The target is Protein yippee-like from Euplotes crassus.

Target sequence: MKIIEYIEADNKYKCLSCKAHLSAVDSVVSKEFKGSTGVAYLIEDVVNTFDGTSEERELMSGVHVVCDIFCVKCYSYVGWRYLKAYREDQKYKEGKFILERALLSKETS

Starting minibinder: QNLLYTEKEIRALKFRLKTLKKFLAGPKPYEAFYKAQGWTEAEFKDDLRASIREVRRKLREAAAQQ

In silico complex, binder last:
């Protein structure tokens, strides 16, 4: 049986495919990111995801070490996690998550 | 609008199927995940196969709505 967490916040993002909770809306740090599907959000805390393999990836802001992240419930790709940023001005991303907006469903109460 | 699946949803299902097949073919990198669930590798693979069956069922439904 899978371990699934639930977010108690009124406003949250869910996996588009299976509706597993992924993030509170208040965890969004920036909406100024882009992923393979379009707009992406930098997020402080994400639940119900697991990491793919780490890799160095050349981004517009320089080389980073990242891993893709996948929904624990349905295995859908949902974004990536920053593991390391080599530039000092990019280190604020370390430990934070990207969720691709097109892969999310928003719940408001 | 009576469609069961939008075009965007169909593309997402196809991408998820590709991802699931990749995990099934090489499950070792995901050991931290499935061990945290209390699973053996075989149990992880069984869950992947069940997920593949469900995605394929949805894709058949999408094709039938055409």

Every structure and every change in binding described here is a computed prediction, not a measurement.

## Leu20 to Phe

With binder Leu20 changed to Phe, the predicted interface is far worse than that of the running best, for now the starting design. Both side chains, on the binder's first helix, rest against target Tyr75, and binder Arg16 even gains hydrogen bonds to target Cys74 and Ser76. The contacts don't explain the drop, though a rigid ring may fit this spot poorly.

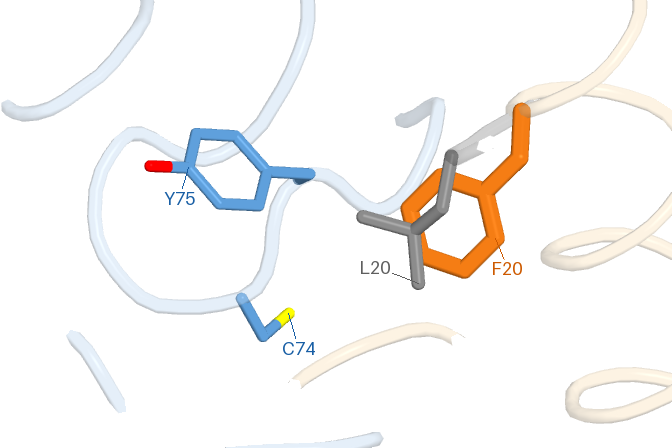
Leu20 to Phe beside target Cys74 and Tyr75, with the old side chain gray, the new one orange and the target's residues blue. The close-ups each come from a single predicted structure, whose polar contacts are dashed; the text counts only contacts that most of the models share.

## Ser51 to Met

Introduced into the binder's third helix, Ser51 to Met gives a lower predicted affinity. Serine touches target Tyr75, while methionine reaches both Tyr75 and Cys74. The extra reach brings no benefit, perhaps because a long, flexible chain is costly to hold where a small one already fits.

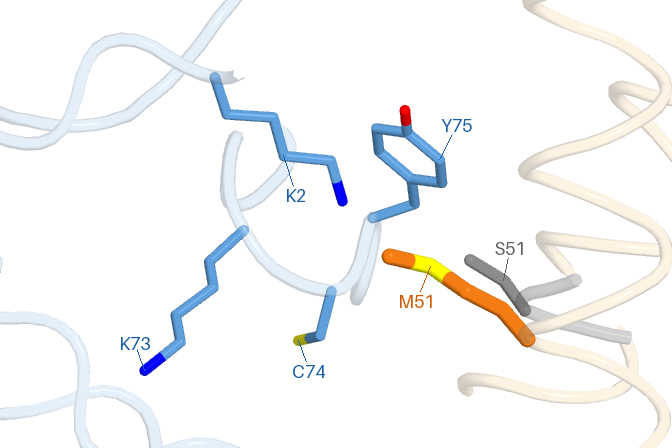
Ser51 to Met, with target Lys2, Lys73, Cys74 and Tyr75.

## Phe15 to Arg, Arg16 to Tyr

Predicted binding with Phe15 to Arg and Arg16 to Tyr worsens sharply. Binder position 15 gives up its contact with target Tyr77 and only grazes Thr37. The new tyrosine keeps arginine's target neighbors, Cys74 and Ser76, adding Tyr75 and a hydrogen bond to the Cys74 backbone, but binder Ser51 loses touch with Tyr75. Either change could be responsible.

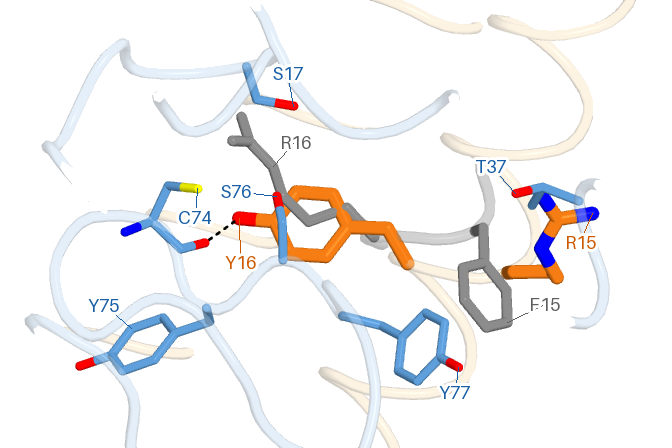
Phe15 to Arg and Arg16 to Tyr, with target Thr37 and Cys74 through Tyr77.

## Phe15 to Ala, Pro29 to Ala

Carrying Phe15 to Ala and Pro29 to Ala, the binder is predicted to bind better than the running best. Ala15 lets go of target Tyr77, and Ala29, on the second helix, only brushes Thr53, which proline lay against. Meanwhile, binder Arg16 gains a hydrogen bond to the backbone of target Cys74. Alanine suits helices, and trimming these side chains may let the binder settle, though their effects can't be separated. This mutant becomes the running best.

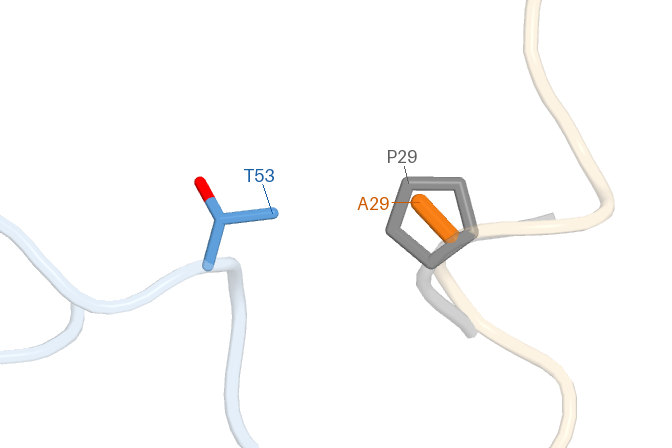
Pro29 to Ala beside target Thr53.

## Leu20 to Trp, Gln37 to Val

With Leu20 to Trp and Gln37 to Val, the modelled interface is far poorer than that of the running best. Tryptophan stays on target Tyr75 and hydrogen bonds to its backbone. Valine, on the second helix, touches target Lys2 but cannot make glutamine's hydrogen bond to the Ile3 backbone. Binder Arg16 also loses target Cys74, and binder Thr19 loses Phe70, as might happen if the large ring nudged the first helix away.

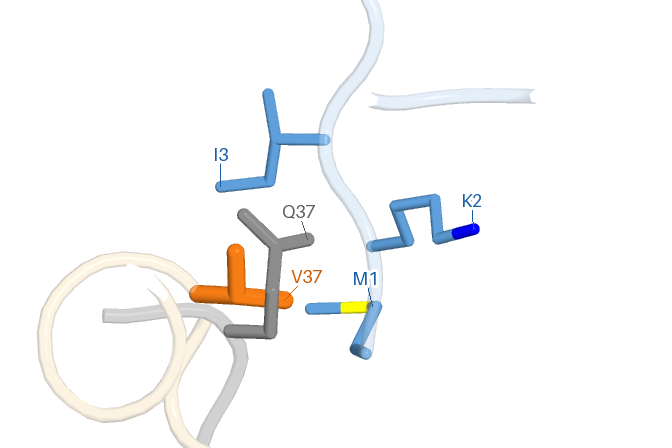
Gln37 to Val, with target Met1, Lys2 and Ile3.

## Thr19 to Met, Asp47 to Val

Together, Thr19 to Met and Asp47 to Val leave the predicted affinity severely compromised. The mutant can't be placed reliably on the target, so its contacts are unknown. In the running best, binder Thr19 meets target Phe70, and binder Asp47 forms a salt bridge with Lys2 and a hydrogen bond with Tyr75. Valine can make neither bond, a plausible cause, although the methionine may contribute.

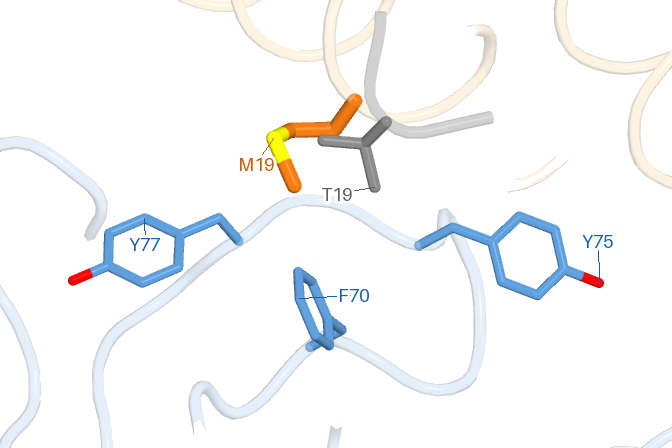
Thr19 to Met, with target Phe70, Tyr75 and Tyr77.

## Arg16 to Tyr, Asp47 to Tyr

Computed binding with Arg16 to Tyr and Asp47 to Tyr falls steeply, and no dependable binding position emerges. The pair replaces two charged binder residues: Arg16, which hydrogen bonds to the backbone of target Cys74, and Asp47, which links target Lys2 and Tyr75. Tyrosine can hydrogen bond, but it is uncharged and presumably too differently shaped to preserve this network.

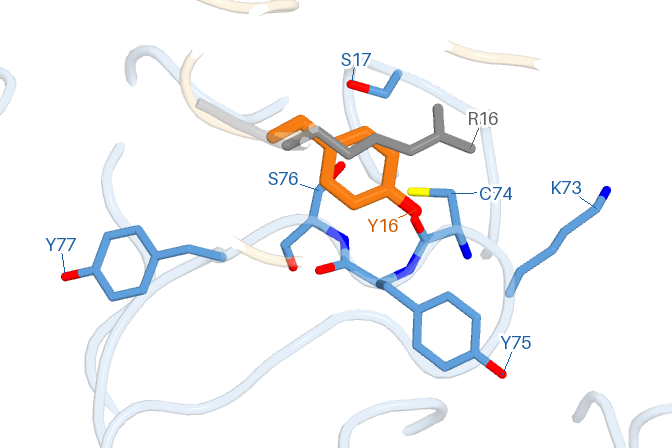
Arg16 to Tyr, laid onto the earlier design's pose, with target Ser17 and Lys73 through Tyr77.

## Arg16 to Phe, Phe44 to Ile

Carrying Arg16 to Phe and Phe44 to Ile, the binder is expected to bind far worse than the running best. Its placement is too uncertain to read contacts from. Phenylalanine has no side-chain donor for the backbone of target Cys74, and isoleucine replaces a third-helix ring that leans on Tyr75. Either loss could matter.

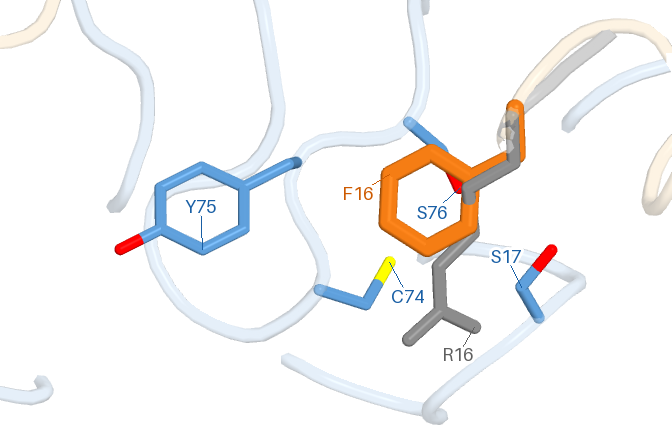
Arg16 to Phe, laid onto the earlier design's pose, with target Ser17, Cys74, Tyr75 and Ser76.

## Phe23 to Thr

Changing binder Phe23 to Thr makes the predicted interface far worse than that of the running best. The phenylalanine, on the first helix, sits among three target rings: Phe50, Phe70 and Tyr75. Threonine holds no lasting contact with any of them. It is probably too short and too polar to fill this hydrophobic patch.

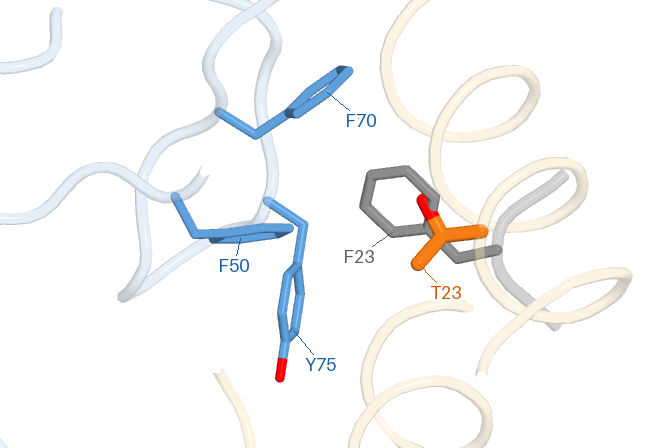
Phe23 to Thr, with target Phe50, Phe70 and Tyr75.

## Leu20 to Phe, Gln37 to Glu

Introduced together, Leu20 to Phe and Gln37 to Glu give a much lower predicted affinity. Binder position 20 still meets target Tyr75, while position 37 trades its hydrogen bond to the Ile3 backbone for one to the Lys2 backbone. Phe20 was already costly alone, so this says little about glutamate except that it doesn't rescue the design.

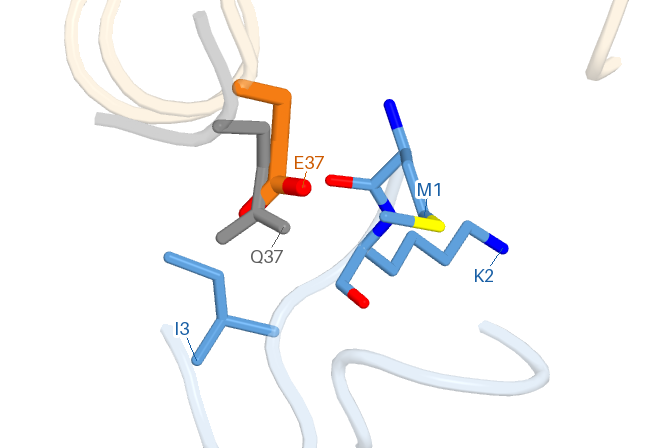
Gln37 to Glu, with target Met1, Lys2 and Ile3.

## Lys8 to Met, Phe33 to Ile

Modelled binding with Lys8 to Met and Phe33 to Ile worsens greatly. Binder Lys8 touches target Ala102, whereas methionine finds no steady partner. On the second helix, Phe33 spans target Phe50, Val72 and Tyr75, but isoleucine reaches only Phe50. Binder Arg16 also loses its hydrogen bond to Cys74. The thinner hydrophobic packing is a likely contributor, though neither change is tested alone.

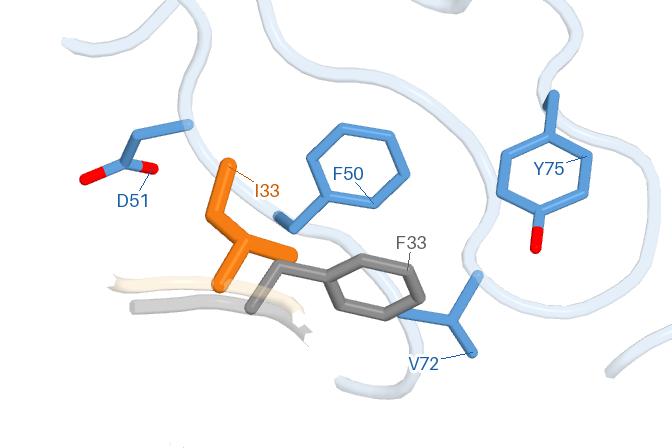
Phe33 to Ile, with target Phe50, Asp51, Val72 and Tyr75.

## Phe44 to Tyr

Carrying Phe44 to Tyr, the binder is predicted to bind worse than the running best. The ring still lies against target Tyr75, and binder Tyr30 picks up a contact with Gly52, so the contacts offer no clear cause. The added hydroxyl makes no hydrogen bond to the target and may be awkward to bury.

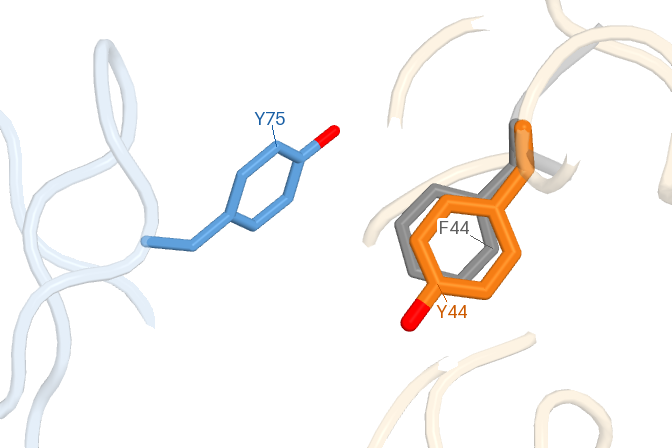
Phe44 to Tyr beside target Tyr75.

## Leu20 to Arg, Ala36 to Phe

With Leu20 to Arg and Ala36 to Phe, the computed interface is far worse than that of the running best. Phe36, on the second helix, sits against target Ile3, which alanine only skims. Arg20 keeps the contact with target Tyr75 and hydrogen bonds to the Cys74 backbone, while binder Arg16 loses Cys74 altogether. The new arginine may simply displace the old one, while putting a charge where a hydrophobic side chain was.

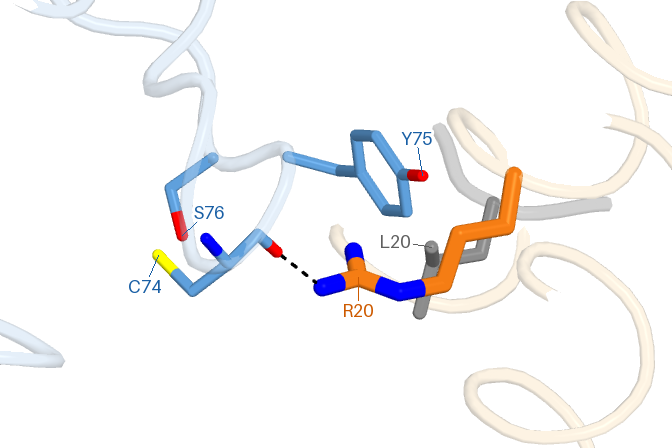
Leu20 to Arg, with target Cys74, Tyr75 and Ser76.

## Phe23 to Leu

Introduced into the binder, Phe23 to Leu leaves the predicted affinity about the same. Leucine reaches the same target rings, Phe50, Phe70 and Tyr75. Elsewhere, binder Tyr30 gains target Gly52 and binder Ser51 loses Tyr75. Set beside the threonine result, this suggests that position 23 needs hydrophobic bulk but not necessarily a ring. The running best keeps its phenylalanine.

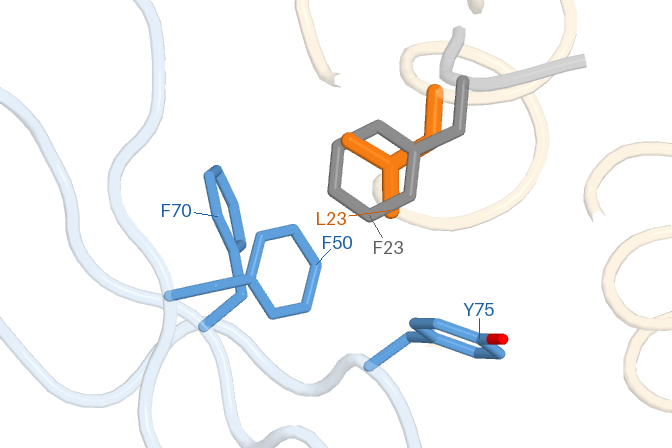
Phe23 to Leu, with target Phe50, Phe70 and Tyr75.

## Leu20 to Ile, Phe23 to Met

Predicted binding with Leu20 to Ile and Phe23 to Met improves. Isoleucine stays against target Tyr75, methionine keeps all three target rings, and binder Tyr30 now reaches Phe70. The two positions are about a helical turn apart, so a compact isoleucine and a pliable methionine may fit the aromatic surface better as a pair. Neither can take the credit alone, and both are carried into the new running best.

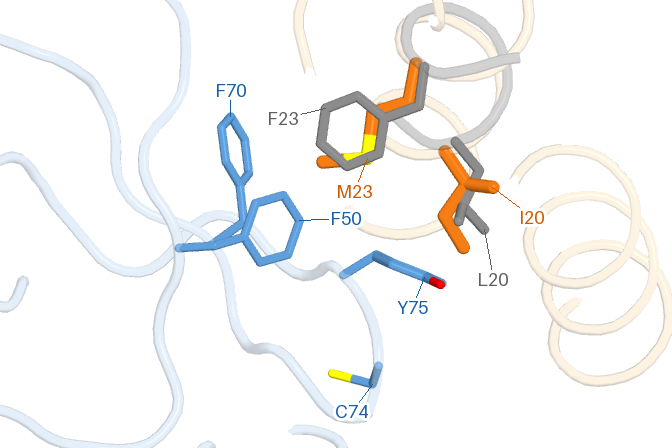
Leu20 to Ile and Phe23 to Met, with target Phe50, Phe70, Cys74 and Tyr75.

## Ala12 to Leu

Carrying Ala12 to Leu, the binder is expected to bind better than the running best. Alanine, on the first helix, scarcely reaches target Leu16 and Ser17, whereas leucine settles against Leu16. Binder Lys8 gains a hydrogen bond to the backbone of target Ala102, though binder Tyr30 loses Phe70. The larger side chain seems to fill a hydrophobic gap, and this mutant becomes the running best.

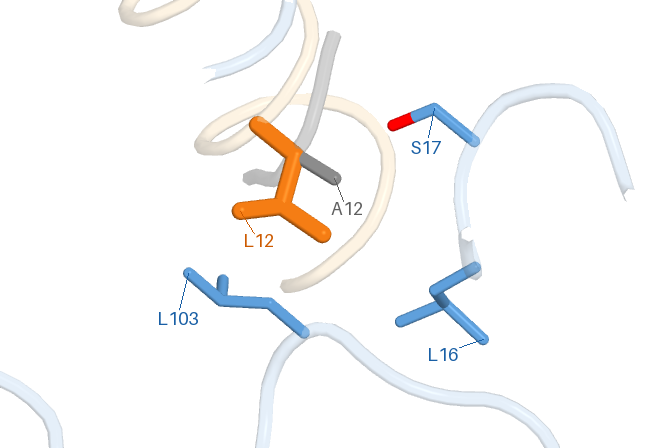
Ala12 to Leu, with target Leu16, Ser17 and Leu103.

## Thr19 to Phe

With binder Thr19 changed to Phe, the predicted interface is worse than that of the running best. Threonine touches target Phe70, and the new ring reaches both Phe70 and Phe50. However, binder Met23 loses its own contact with Phe70, suggesting that the two side chains compete for the same space.

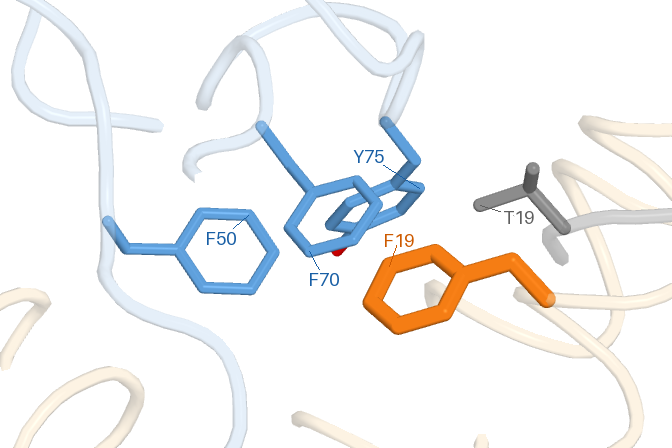
Thr19 to Phe, with target Phe50, Phe70 and Tyr75.

## Ala29 to Val, Ala36 to His

Introduced together, Ala29 to Val and Ala36 to His give a predicted affinity that is essentially conserved. Valine makes fuller contact with target Thr53, histidine only grazes Ile3 as alanine did, and binder Tyr30 regains Phe70. Both positions appear peripheral, though opposing effects could cancel. Neither change is kept.

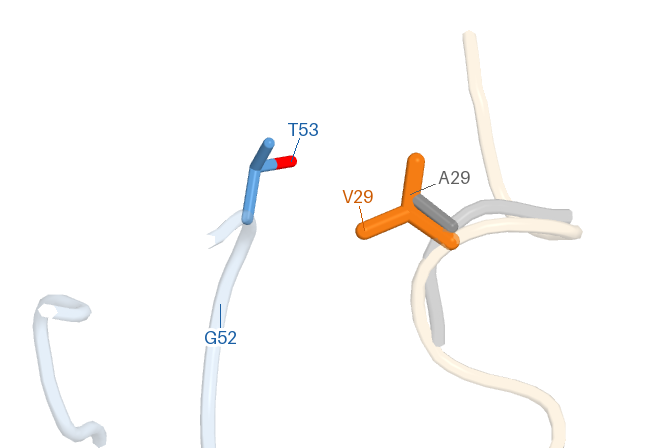
Ala29 to Val, with target Gly52 and Thr53.

## What the target wants

The best design overall carries Ala12 to Leu, Phe15 to Ala, Leu20 to Ile, Phe23 to Met and Pro29 to Ala. It is predicted to bind far better than the starting design, with a confidently modelled interface.

Final sequence: QNLLYTEKEIRLLKARLKTIKKMLAGPKAYEAFYKAQGWTEAEFKDDLRASIREVRRKLREAAAQQ

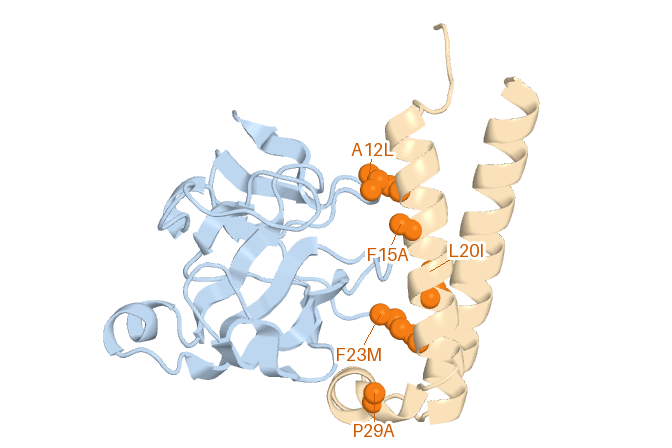
The whole final complex, with the target pale blue, the binder pale orange and the side chains that differ from the start as orange spheres.

The predictions favor a binder that surrounds target Tyr75 and covers nearby Phe50 and Phe70. Binder Ile20, Met23, Phe33, Phe44 and Leu48 supply most of that hydrophobic surface. Position 20 does best with a mid-sized aliphatic side chain, and position 23 needs a sizeable hydrophobic one, whether Met, Leu or Phe. Positions 33 and 44 fare best as phenylalanines among the variants tried. Leucine at 12 extends the interface to target Leu16, while alanine serves at 15 and 29.

Polar binder residues frame this core. Asp47 pairs with target Lys2 and Tyr75, while Arg16, Gln37 and Lys8 hydrogen bond to the backbones of Cys74, Ile3 and Ala102. The predictions favor keeping them, although each is replaced only alongside another change.

They disfavor rings or arginine at 20, a small polar residue at 23, an added hydroxyl at 44, and extra bulk at 19 or 51. On this target, a side chain that touches more residues often does worse in the model than one that fits with its neighbors.